# An antibody Fv against a Fictibacillus SCP-2 protein

The starting design is an antibody Fv modelled against a largely helical face of an SCP-2 sterol transfer family protein from Fictibacillus.

Target: MNWDQWVNDIQKTEFLRPLVGNEAAKVSTEGKTICFTFTNTITGKERSILLSGHDEELRLVCTGECTLSTLIKKGKLSFTGTYREQLKLDSLLYLARSEQSRPKEMV

Starting design: VH: QVQLVQSGAEVKKPGASVKVSCKAFGYDFEINPIHWVRQAPGQGLEWVGWIHPFIAFTRYAQKFQGRVTMTRDTSISTAYMELSRLRSDDTAVYYCAREGGMTRLPKFDYWGQGTMVTVSS VL: DIQMTQSPSSVSASVGDRVTIACQASQSISKRLNWYQQRPGKAPQLLIYKASTLQSGVPSRFSGSGSGTDFTLTINSLQPEDFATYYCQQHYYSPYTFGGGTKLEIK

All structures are computed, and every effect on binding is a judgment from a model's assessment of the interface, not a measurement. Numbering is sequential along each chain. Antibody residues are marked heavy or light; unmarked residues belong to the target.

Heavy Pro33, Trp50, His52 and Glu99 surround target Tyr94, while heavy Phe54 lies against target Arg84, Leu87 and Lys88. Light CDR3 meets the stretch around target Arg102. Each variant is made from the best design so far, the incumbent, and compared with it.

## Heavy CDR2 and the CDR3 loops

Heavy Phe57 rests against Leu95. What does heavy F57H do?

Result: Predicted binding improves, and the variant becomes the incumbent. Histidine keeps the contact, while heavy Phe54 and Ile55 now reach target Ser91. The smaller ring may let the loop settle closer.

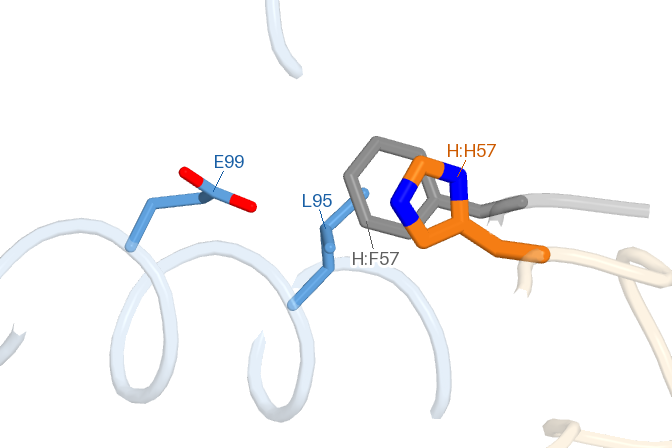
Heavy F57H near target Leu95 and Glu99, with the old side chain gray, the new orange and target residues blue. Only one of the repeated predictions is pictured each time, with dashes for its possible hydrogen bonds; only those that persist from model to model count as bonds in the text.

Heavy Glu99 hydrogen-bonds to Tyr94 and forms a salt bridge with Arg97; light Tyr93 touches Arg102 and Pro103. What follows from heavy E99F with light Y93S?

Result: A large predicted loss, with no reliable placement of the antibody. Phenylalanine cannot make glutamate's polar bonds, a plausible cause, though the mutations are not separated here.

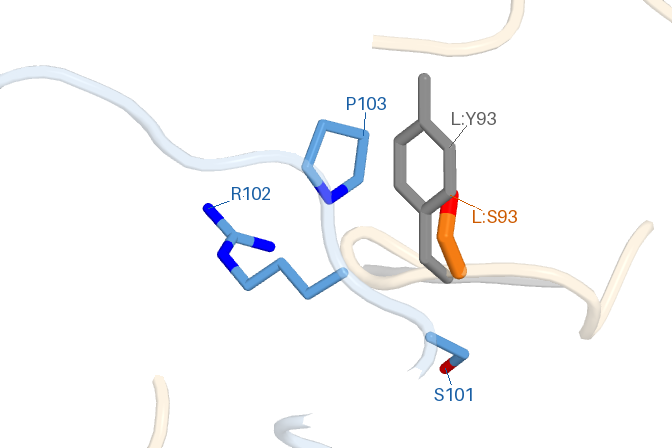
Light Y93S, overlaid on the earlier pose, near target Ser101, Arg102 and Pro103.

Heavy Gly101 grazes Thr67, heavy Thr103 grazes Cys66, light Ser30 has no lasting contact, and light Ser94 hydrogen-bonds to Arg102. How do heavy G101D and T103P fare with light S30G and S94Y?

Result: The modelled interface improves, and all four carry forward. Light Tyr94 meets Pro103 and bonds backbone to backbone with Lys104. Heavy Asp101 rests on Thr67, heavy Pro103 skims Glu65, and light Gly30 stays clear. Better surface fit may help, but no single mutation can be credited.

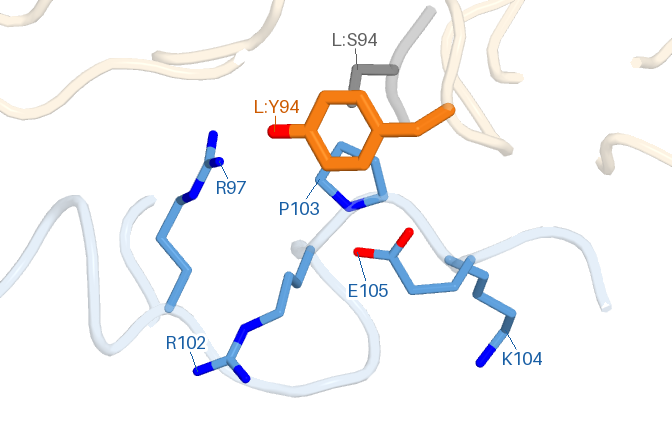
Light S94Y near target Arg102, Pro103 and Lys104.

Light Ile29, in CDR1, makes no consistent target contact. Does light I29V matter?

Result: Predicted binding is unchanged, and the incumbent stays. Valine likewise sits outside the interface.

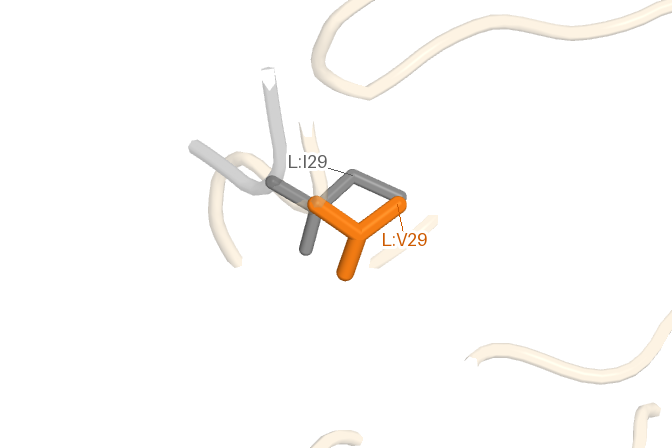
Light I29V, with no target residue close enough to draw.

Heavy Glu99 engages Tyr94 and Arg97, while light Tyr94 meets Pro103 and Lys104. What about heavy E99D with light Y94W?

Result: Predicted binding falls sharply, and the model finds no convincing pose. Aspartate may be too short to reach its partners, or tryptophan too bulky.

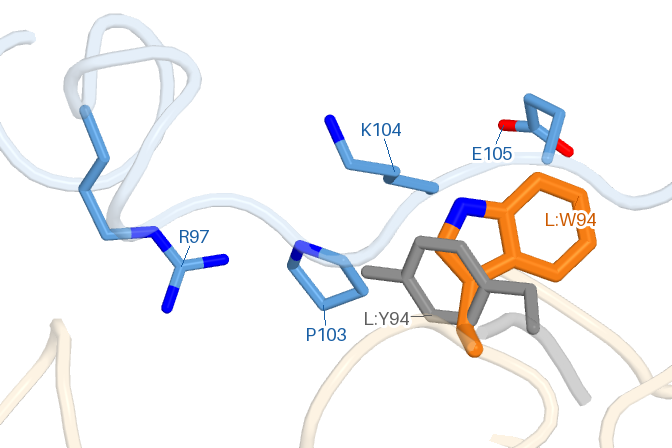
Light Y94W, overlaid on the earlier pose, near target Pro103 and Lys104.

Light Tyr93 now lies against Lys104 and Met106. What does light Y93Q do?

Result: The predicted effect is neutral, and the mutation is not kept. Glutamine touches the same residues, suggesting the ring is dispensable.

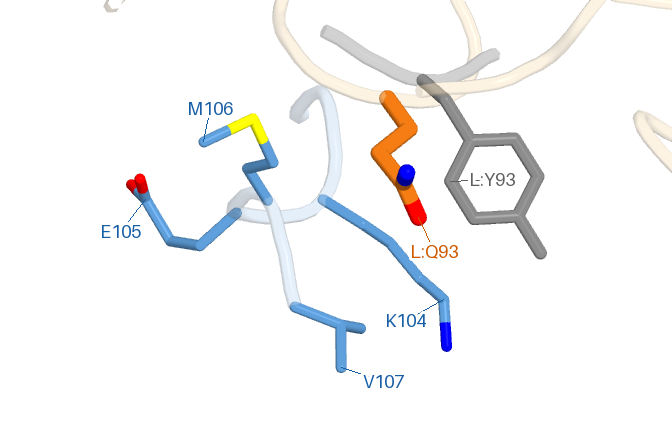
Light Y93Q near target Lys104 and Met106.

## Around target Tyr94 and the Gly64–Thr67 loop

Heavy His52 contacts Ser91 and Tyr94. How does heavy H52L fare?

Result: Predicted binding holds level, so the incumbent remains. Leucine keeps both contacts and adds Leu95, but heavy Phe54 loses Ser91 and heavy Ile55 loses Leu95, perhaps an even trade.

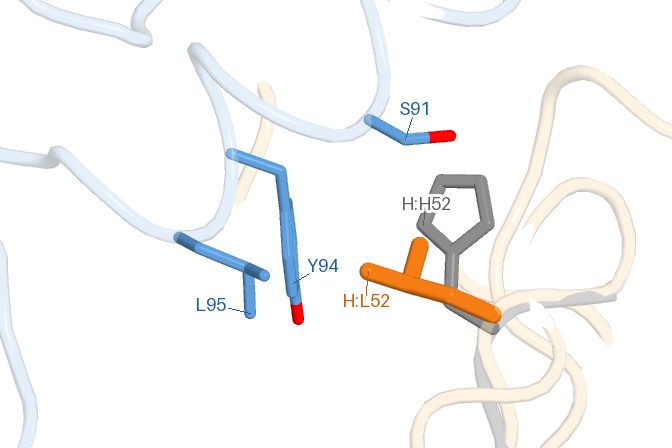
Heavy H52L near target Ser91, Tyr94 and Leu95.

Heavy Arg104 lies along Gly64, Thr67 and Tyr94, pairs backbones with Glu65 and forms a salt bridge with Asp90. What happens with heavy R104P?

Result: The modelled interface deteriorates greatly. Proline only brushes Tyr94, and heavy Met102 leaves Cys66. Proline's rigid ring and missing amide hydrogen probably disrupt the pairing between loops.

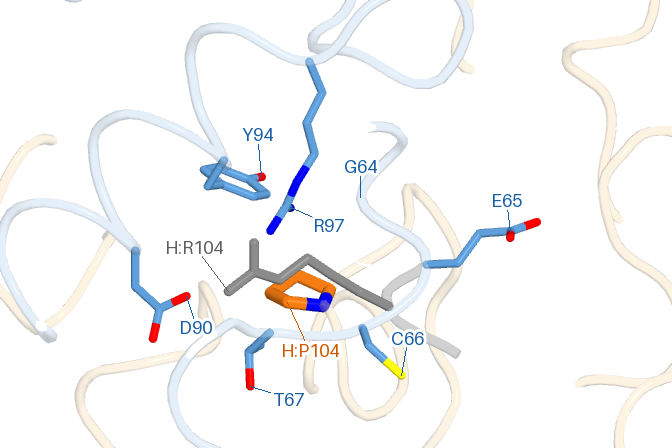
Heavy R104P near target Glu65, Asp90 and Tyr94.

Heavy Ile31, in CDR1, touches Thr67 and Ser69, and heavy Trp50 flanks Tyr94. What do heavy I31N and W50Y do together?

Result: The predicted effect is strongly negative. Asparagine makes only glancing contacts, while the new tyrosine still meets Tyr94. Reduced hydrophobic surface at either position could be responsible.

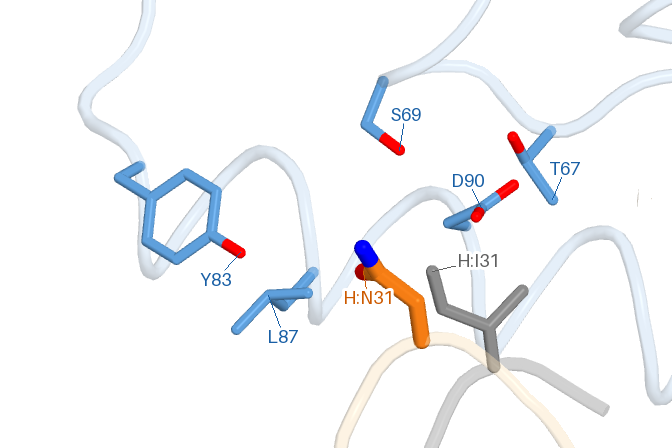
Heavy I31N near target Thr67, Ser69, Tyr83 and Leu87.

Heavy Asp28 hydrogen-bonds to Tyr83, heavy Glu99 holds Tyr94 and Arg97, heavy Pro103 skims Glu65, and light Tyr94 meets target Pro103 and Lys104. What of heavy D28I, E99Y and P103K with light Y94M?

Result: Predicted binding is greatly reduced, with no dependable pose. Every variant replacing heavy Glu99 shares this fate, which implicates it without isolating it.

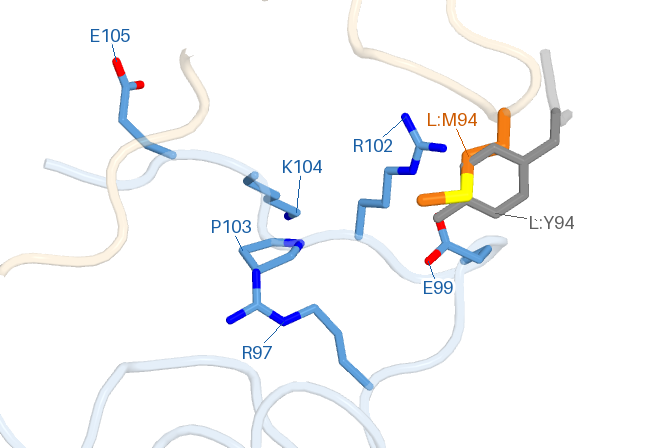
Light Y94M near target Arg102, Pro103 and Lys104.

Heavy His52 touches Ser91 and Tyr94, whereas heavy Leu105 has no stable partner. How does heavy H52L fare alongside heavy L105H?

Result: A predicted gain makes this the incumbent. Heavy His105 hydrogen-bonds to Glu65, and heavy Leu52 retains Tyr94. The pose shifts, pairing the backbone of heavy Asp101 with Thr67 and bringing heavy Pro103 onto Gly64. Since heavy H52L alone is neutral, the polar histidine probably drives the gain, possibly with leucine's help.

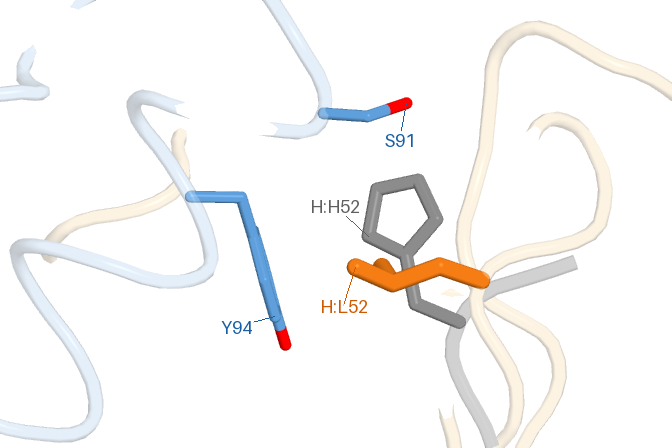
Heavy H52L near target Ser91 and Tyr94.

## Heavy CDR3 and its flanking loops

Heavy Phe54 covers Arg84, Leu87 and Lys88; heavy Asp101 bonds to Thr67; heavy Pro103 nestles among Gly64, Thr67, Tyr94 and Arg97; light Tyr92 grazes Arg102. What follows from heavy F54N, D101G and P103L with light Y92D?

Result: Predicted binding drops steeply. In a shifted pose, heavy Asn54 hydrogen-bonds to Leu87 and Ser91, and light Asp92 forms a salt bridge with Lys104. Heavy Gly101 loses the backbone bond, and heavy Leu103 moves to Cys66. The new polar bonds apparently cannot replace the lost fit.

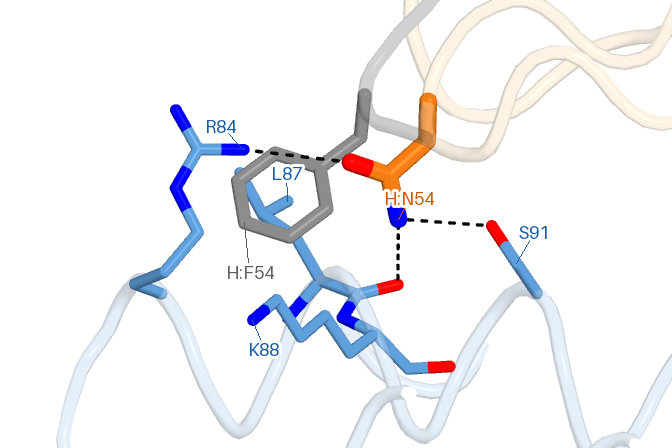
Heavy F54N near target Arg84, Leu87, Lys88 and Ser91.

Heavy Pro103 spans the target's loop and helix, and heavy Arg104 now pairs backbones with Gly64 and charges with Glu65. What do heavy P103T and R104Q do?

Result: The predicted loss is large. Glutamine keeps the backbone bond without the salt bridge. Threonine meets Glu65 and Cys66 instead of proline's partners, and heavy Asp101 loses its Thr67 bond. Proline may be shaping the loop for this pose.

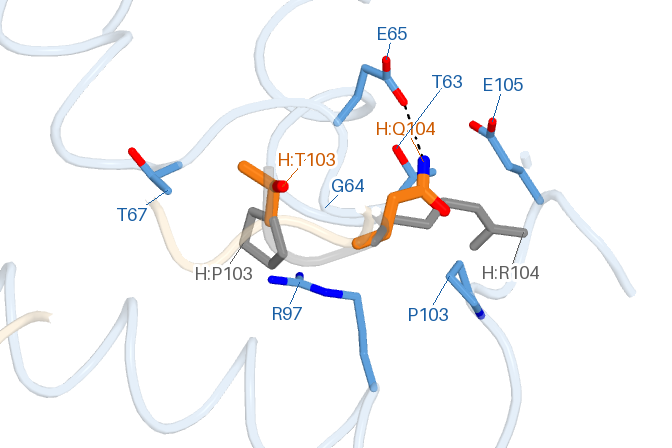
Heavy R104Q and P103T near target Gly64, Glu65, Thr67 and Arg97.

Heavy Met102 lies against Glu65. What is the effect of heavy M102I?

Result: Predicted binding is reduced. Isoleucine contacts Thr70 instead, and Glu65 loses its bonds to heavy Arg104 and heavy His105. Branching near the backbone may disturb the loop.

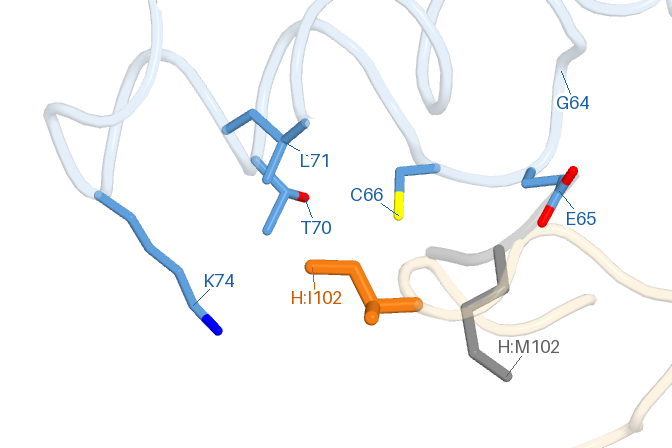
Heavy M102I near target Glu65 and Thr70.

Heavy Asp101, Pro103 and Arg104 line the target's Gly64–Thr67 loop, and light Tyr94 now touches Ser98 and Arg102. How do heavy D101G, P103T and R104S fare with light Y94L?

Result: The modelled interface deteriorates sharply. Serine hydrogen-bonds to the Thr63 and Gly64 backbones, but the other new residues hardly reach the target, suggesting a looser fit across both CDR3 loops.

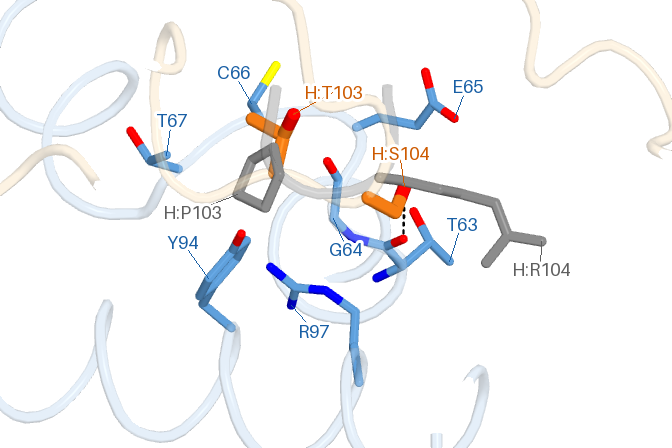
Heavy R104S and P103T near target Thr63, Gly64, Glu65 and Tyr94.

Heavy Arg59 forms a salt bridge with target Glu99, heavy Asp101 bonds to Thr67, light Tyr92 grazes Arg102, and light Tyr93 touches target Pro103. What about heavy R59K and D101I with light Y92F and Y93R?

Result: The predicted effect is strongly negative, and the antibody sits differently. Lysine touches target Glu99 without the salt bridge, isoleucine meets Leu87, phenylalanine still grazes Arg102, and arginine finds no steady partner. The lost polar bonds may contribute, but blame cannot be assigned.

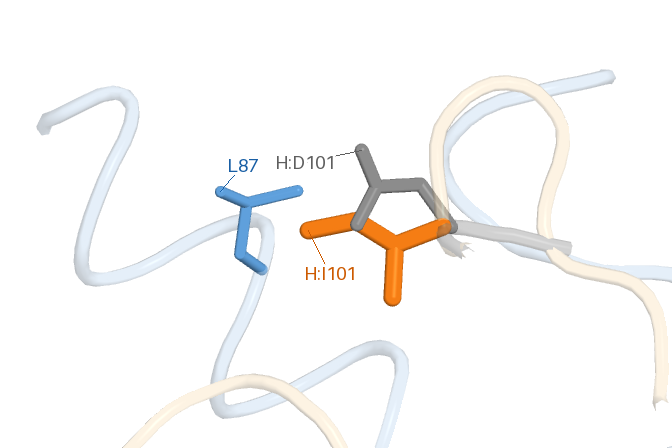
Heavy D101I near target Leu87, with the old binder overlaid on the new pose.

Light Tyr93 rests on target Pro103. What does light Y93S do alone?

Result: Predicted binding is unchanged, and the incumbent stays. Serine gives up the contact at no evident cost, which points to heavy E99F in the earlier pairing, although the background differs.

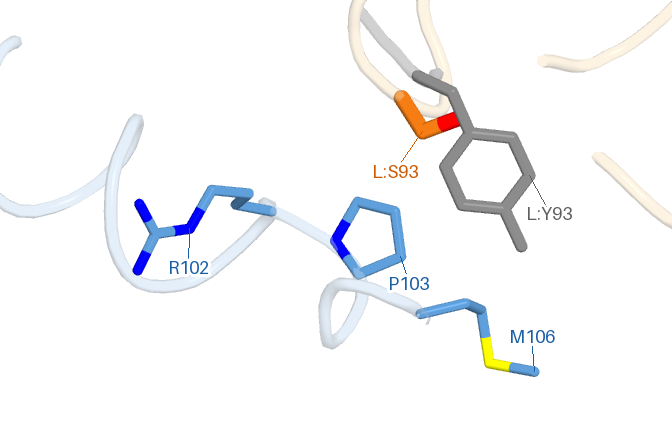
Light Y93S near target Arg102, Pro103 and Met106.

Heavy Ile55 touches Leu19 and Ser91, and heavy Arg104 engages Gly64 and Glu65. What follows from heavy I55H and R104S?

Result: The predicted effect is neutral, and neither mutation is kept. Histidine adds a Ser91 hydrogen bond and contacts with Leu92 and Leu95. Serine preserves the Gly64 backbone pairing, though Glu65 loses its salt bridge and its bond to heavy His105. Either arginine is dispensable or histidine offsets its loss.

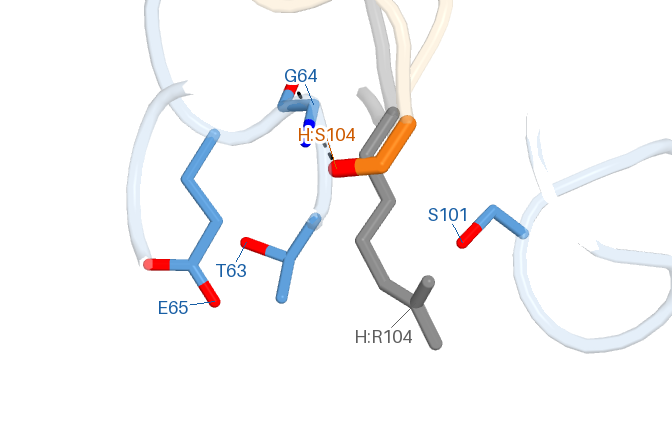
Heavy R104S near target Thr63, Gly64 and Glu65.

## The whole interface

The best design carries heavy H52L, F57H, G101D, T103P and L105H with light S30G and S94Y. Its predicted binding is greatly improved over the start, and its modelled interface is moderately confident.

Final design: VH: QVQLVQSGAEVKKPGASVKVSCKAFGYDFEINPIHWVRQAPGQGLEWVGWILPFIAHTRYAQKFQGRVTMTRDTSISTAYMELSRLRSDDTAVYYCAREGDMPRHPKFDYWGQGTMVTVSS VL: DIQMTQSPSSVSASVGDRVTIACQASQSIGKRLNWYQQRPGKAPQLLIYKASTLQSGVPSRFSGSGSGTDFTLTINSLQPEDFATYYCQQHYYYPYTFGGGTKLEIK

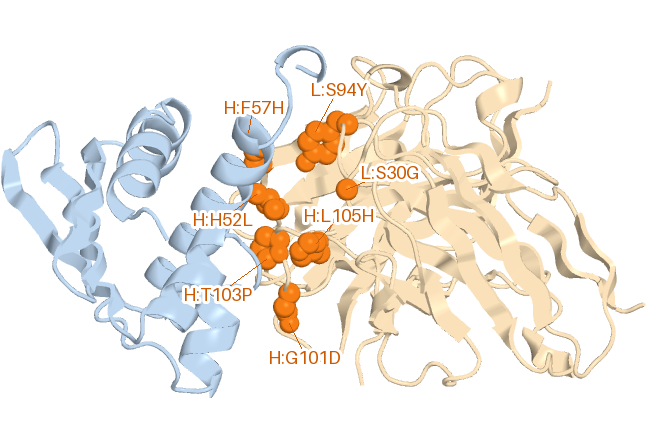
The final complex, with the target pale blue, the binder pale orange and mutated side chains as orange spheres.

On the target's helical face, the predictions favor enclosing Tyr94 with nonpolar heavy Pro33, Trp50 and Leu52, plus a hydrogen bond from heavy Glu99. They also favor an aromatic heavy Phe54 over Leu87, heavy His57 beside Leu95, and heavy Arg59 opposite target Glu99. Apart from heavy His57, these preferences rest on modelled contacts and combined mutations.

Along the target's Gly64–Thr67 loop, they favor backbone pairing through heavy positions 101 and 104, proline at heavy 103, unbranched methionine at heavy 102, and a hydrogen-bonding side chain at heavy 105 for Glu65. Light Tyr94 appears useful, while light positions 29 and 93 tolerate the single mutations tried.

The predictions argue against proline at heavy 104, isoleucine at heavy 102 and, less directly, replacing heavy Glu99 or heavy Pro103, or trading snug nonpolar contacts for extra polar bonds.